The starting design is a 94-residue helical minibinder, and its target is a putative restriction endonuclease domain-containing protein from Chromatiaceae.

Target sequence: MMPANQPSSVCDVDHVDQRVFLRDVGWDDYEALLSARGDDGGVRITYFNGELELMTPSVDHESLKKRLARLLETYAEIRNIELEGYGSWTLKEKAKQLGAEADECYLVGPVRPAPKVPDIAIEVIWTSGGVDKLAVYRGLGVPEVWFWEDGTLRVFVLQNETYLAATRSRALPELDPALIVRCMGEPTQTRAIRALRTALLGGTPAAPDSGR

Starting binder: GRKEYRKRELERLIEEIDQIQAWLRANLNTSELDILLAQFEAVKLKMERFIKEDEESDDDDDEEAEEAAEERFRILLDEMEQIRRQLEEEKRKQ

Every structure here, like every gain, loss or tie, is computed rather than measured.

The binder lays its second helix against the target. Near one end, its I35 and A38 cover a hydrophobic patch formed by target V20, V43, L54 and M55. Farther along, its E41 and L45 meet a target helix, and its K46 and R49 reach the loop carrying target R23 and D24. Each mutant is built from and compared with the best design so far, the reference.

Binder E32 touches target V13 and Q18, D34 grazes V43, I35 sits on the hydrophobic patch, and R49 bonds to target D24 and D29. Would E32R, D34R, I35V and R49A together make the binder better? Probably not; it looks far worse. No reliable bound arrangement emerges. Losing the arginine's bonds may matter, but these four edits cannot be separated.

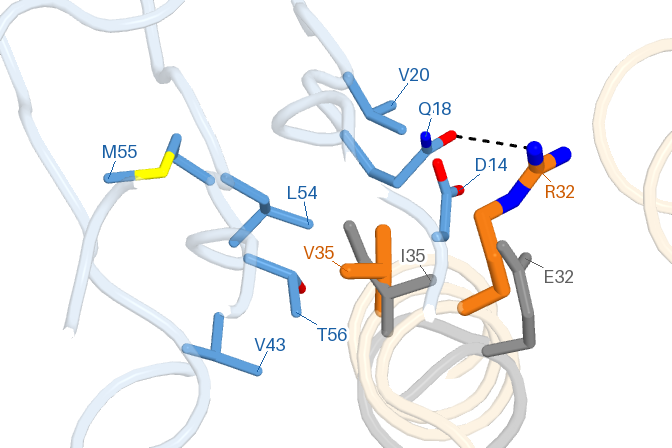
Binder edits I35V and E32R are shown near target Q18, V20, L54 and M55, with old side chains gray, new ones orange and target residues blue. These views use one predicted model apiece and draw its polar contacts as dashes; only those that persist from model to model count as bonds in the text.

Binder K52, on helix 2, has no lasting contact with the target. With K52R, would the binder hold on more firmly? Yes, the prediction says, and this mutant becomes the reference. The arginine finds no steady partner either, so contacts do not explain the gain.

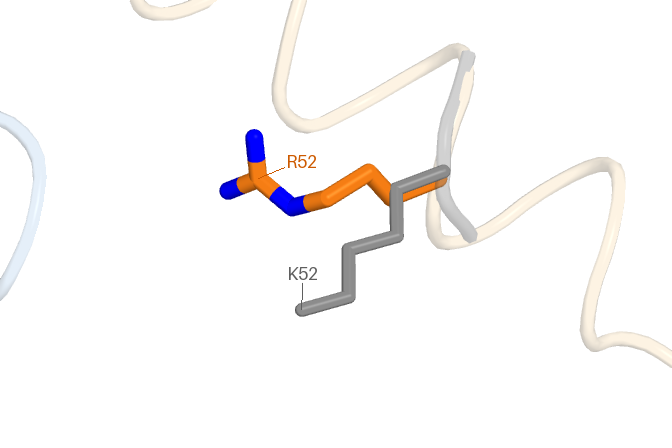
Binder edit K52R is shown, with no target residue near enough to draw.

Binder R49 hydrogen-bonds to the target's D24 backbone and forms salt bridges with D24 and D29. Does R49E compromise binding? Yes, it is predicted to, severely. The binder can no longer be placed with confidence, plausibly because a negative charge now faces two aspartates.

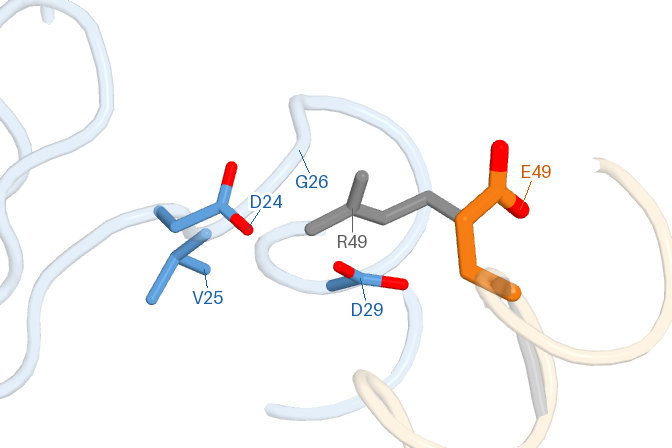
Binder edit R49E is laid onto the earlier design's pose beside target D24 and D29.

Binder K46 hydrogen-bonds to the backbone of target R23 and leans on D24. Does the K46V mutant retain less affinity than the reference? Yes, its predicted affinity is lower. Valine touches target V25 instead, and binder A38 loses target L54. The likely cost is that a short hydrocarbon side chain cannot bond to the loop.

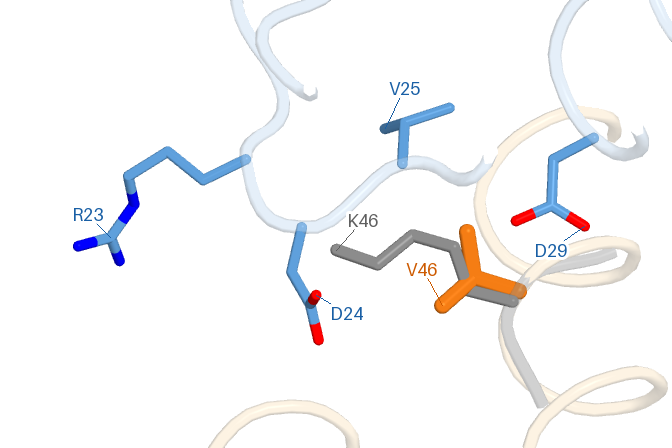
Binder edit K46V is shown with target R23, D24 and V25.

Return to binder R49, with its bonds to target D24 and D29. Would R49K, which keeps the charge, improve the design? Probably not; it looks much worse. No dependable pose is found. Positive charge alone seems insufficient: arginine reaches farther than lysine, and its flat guanidinium group can bond to several partners at once.

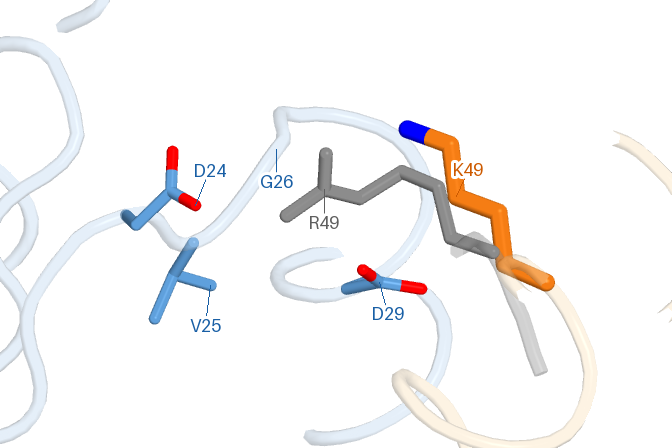
Binder edit R49K is shown with target D24, G26 and D29.

Suppose binder K46, which engages target R23 and D24, becomes acidic. Would K46D give a firmer hold? No, a far weaker one is predicted. The model settles on no convincing complex. Aspartate cannot donate the lysine's hydrogen bond, and target D24 probably repels it.

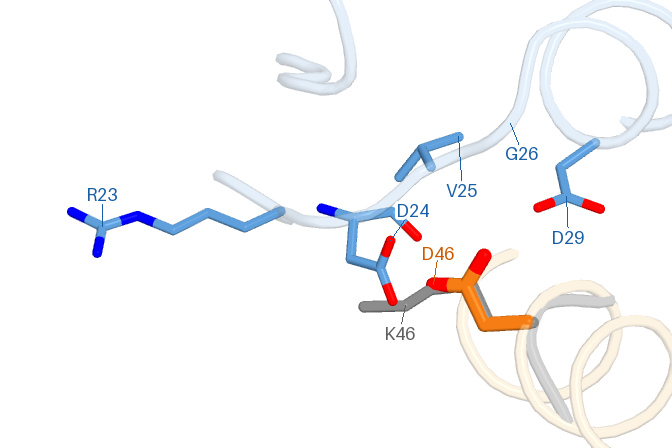
Binder edit K46D is overlaid on the earlier design's pose near target R23, D24 and D29.

Over on helix 3, binder E79 only brushes target R23. Does E79R harm binding? Yes, the computed loss is large. The binder's placement becomes uncertain. One arginine may be repelling another, since charges can interact with very little direct contact.

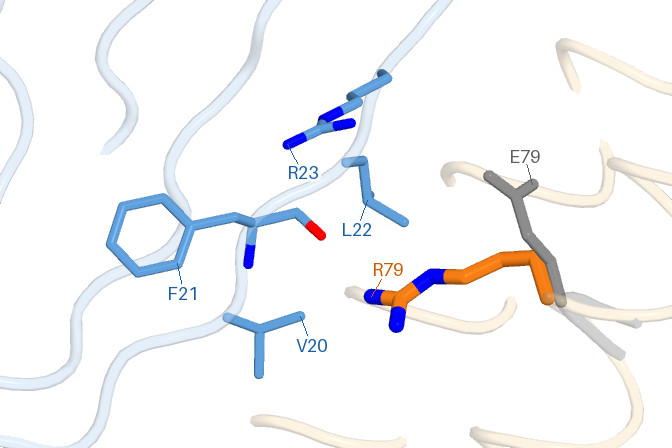
Binder edit E79R is superimposed on the earlier design's pose by target L22 and R23.

Binder E41 rests against L33 and A36 of the target helix. Does the E41D mutant give up affinity? Yes, it is expected to. Aspartate keeps target L33 but loses A36. With the charge unchanged, the side chain's shorter reach is the likely cause.

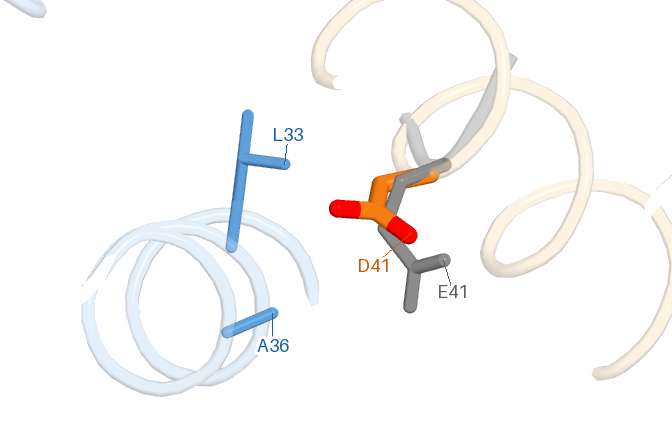
Binder edit E41D is shown with target L33 and A36.

One turn along, binder L45 nestles among target D29, A32 and L33. Would L45A make a better binder? Probably not; it looks far worse. Alanine reaches only D29, while binder I35 loses target R19 and binder K46 loses target D24. Removing the leucine's bulk seems to leave a gap and loosen the wider interface.

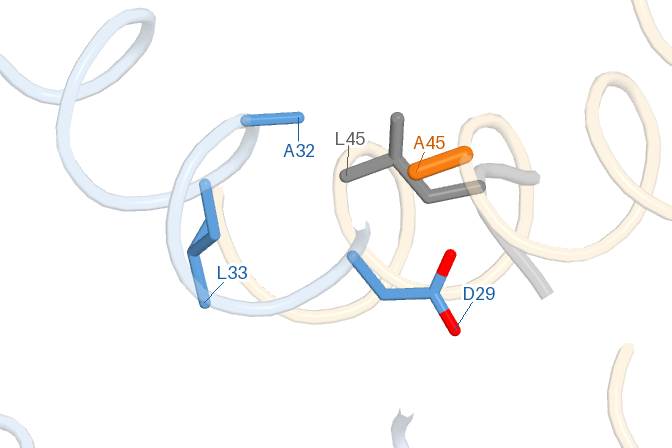
Binder edit L45A is shown with target D29, A32 and L33.

Binder A38 touches target V43 and L54. With A38L, would the grip be firmer? Yes, it is predicted to be, and this mutant is the new reference. Leucine keeps both contacts and adds target A36 and R37, although binder I35 loses target R19, L54 and M55. The larger side chain probably fills space that alanine leaves empty.

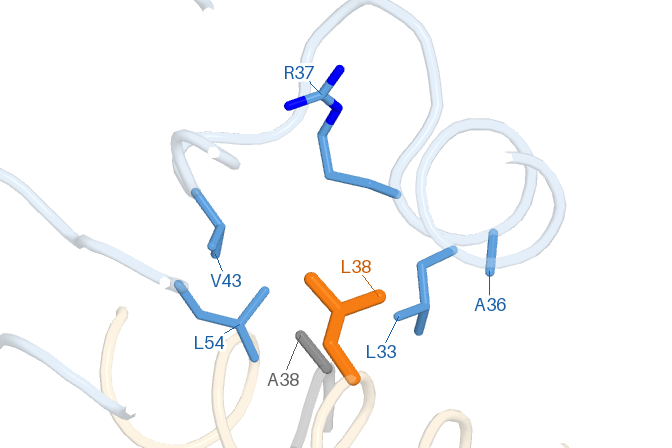
Binder edit A38L is shown among target A36, R37, V43 and L54.

Binder I20 on helix 1, the binder's own L33 on helix 2, and its D78 and I83 on helix 3 all lack steady target contacts. Do I20A, L33A, D78E and I83A together compromise binding? No, they improve it in the prediction, and all four enter the reference. E78 forms a salt bridge with target R23. Binder I35 regains target L54 and M55, and binder R49 settles against target D29, while contacts with target T56 and between binder E41 and target A36 disappear. Glutamate's extra reach may help, but no single edit can take the credit.

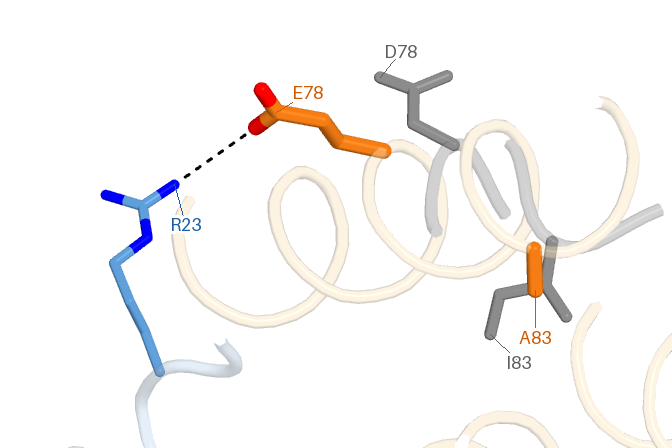
Binder edits D78E and I83A are shown with target R23.

Binder K46 now lies against target D24 and V25, still bonded to the R23 backbone. Does the K46N mutant retain less affinity? No, its predicted affinity is about the same, and the reference keeps lysine. Asparagine hydrogen-bonds to the backbones of both R23 and D24. Binder E79 gains a salt bridge with target R23, while binder L45 and R49 lose some packing. Bonding to the loop appears to matter more here than positive charge.

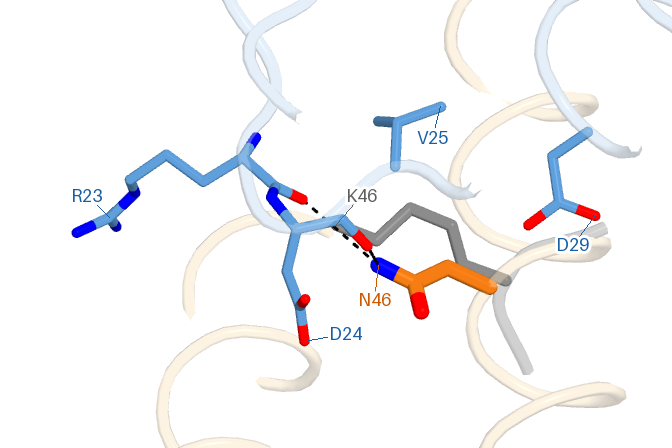
Binder edit K46N is shown beside target R23, D24 and V25.

Binder D34 grazes target V43, and I35 covers the hydrophobic patch. On helix 3, binder R72 pairs with target D24, and E79 touches target L22 and bonds to the R23 backbone. Would D34F, I35M, R72Y and E79Y improve matters? Probably not; the mutant looks far worse. F34 meets target R37, D40 and V43, and M35 stays on the patch, but Y72 has no steady partner and Y79 only skims L22. Binder I75 and E78 also lose target R23. Detaching helix 3 may outweigh the new packing, though the edits are not tested separately.

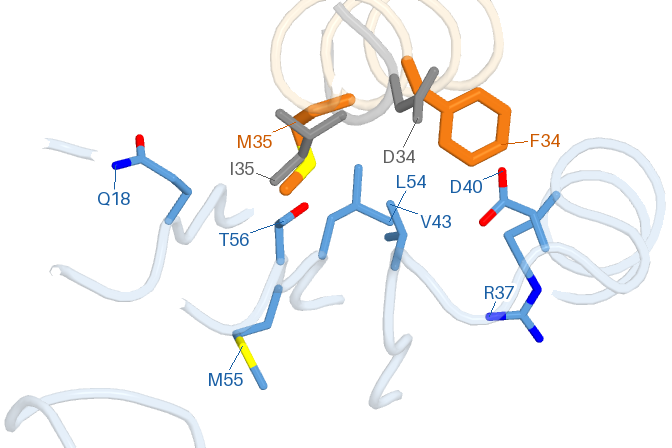
Binder edits I35M and D34F are shown with target R37, D40, V43, L54 and M55.

Consider binder K46 against target R23, D24 and V25 again. Would K46Y hold the target more tightly? No, less tightly, by the prediction. Tyrosine keeps the R23 backbone bond and the V25 contact but loses D24. Binder R72 and I75 also let go of the loop, despite new contacts at binder S31 and I35. One hydrogen bond is apparently not enough: lysine and asparagine both engage D24 too, and the ring may disturb its neighbours.

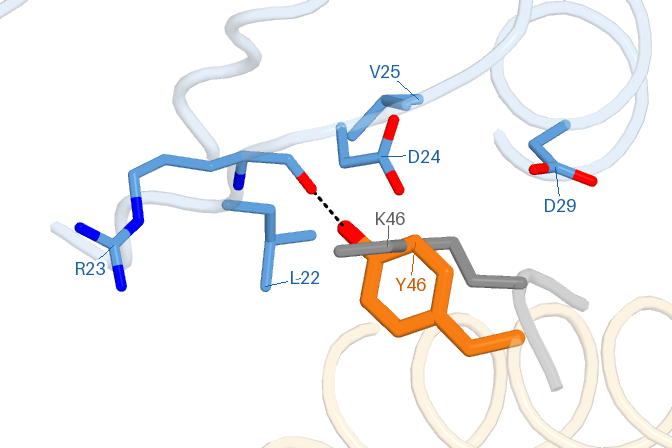
Binder edit K46Y is shown near target R23, D24 and V25.

Binder S31 skims target Q18 and T56, L45 sits on the target helix, R49 bonds to target D24 and D29, and binder R74 has no stable contact. Do S31E, L45W, R49H and R74Q compromise binding? Yes, the predicted drop is large. E31 touches target T56, and W45 keeps the leucine's partners. H49 hydrogen-bonds to D29 but lacks the salt bridge and the D24 backbone bond. That loss is a likely contributor, given the other edits at position 49, but this mutant does not isolate it.

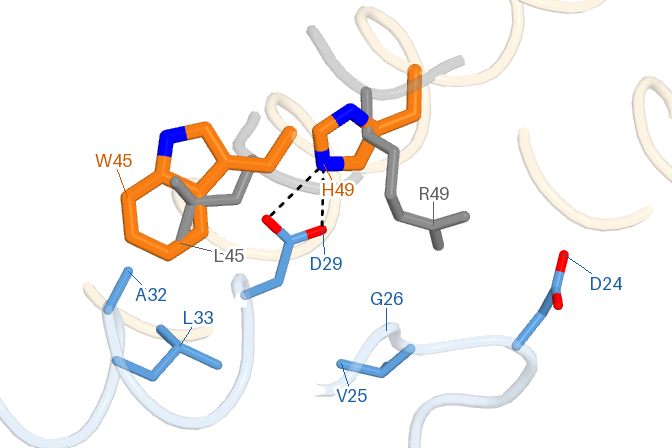
Binder edits L45W and R49H are shown with target D24, D29, A32 and L33.

The best design overall carries I20A, L33A, A38L, K52R, D78E and I83A. It is predicted to be far better than the start, with a confidently modelled interface.

Final binder: GRKEYRKRELERLIEEIDQAQAWLRANLNTSEADILLLQFEAVKLKMERFIREDEESDDDDDEEAEEAAEERFRILLEEMEQARRQLEEEKRKQ

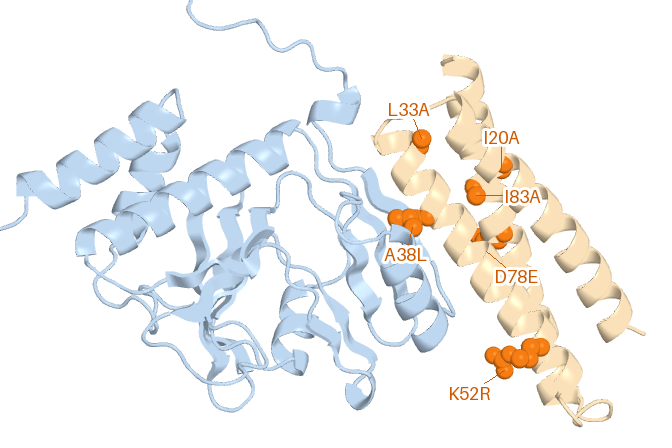
The whole final complex is shown with the target pale blue, the binder pale orange and side chains that differ from the start as orange spheres.

So what does this target want? The predictions favor a helix with substantial aliphatic side chains: binder I35 on the hydrophobic patch, L38 reaching target A36 and R37, and L45 against the target helix, supported by glutamate at 41. They favor arginine at binder 49, linking target D24 and D29, and lysine or asparagine at 46, engaging both R23 and D24 of the target loop. From helix 3, the favored design offers R72 to target D24, and I75, E78 and E79 to target R23, though only position 79 is tested alone. The predictions disfavor shortening binder 41 or 45, placing valine, tyrosine or aspartate at 46, putting arginine at 79, and replacing R49, even with lysine.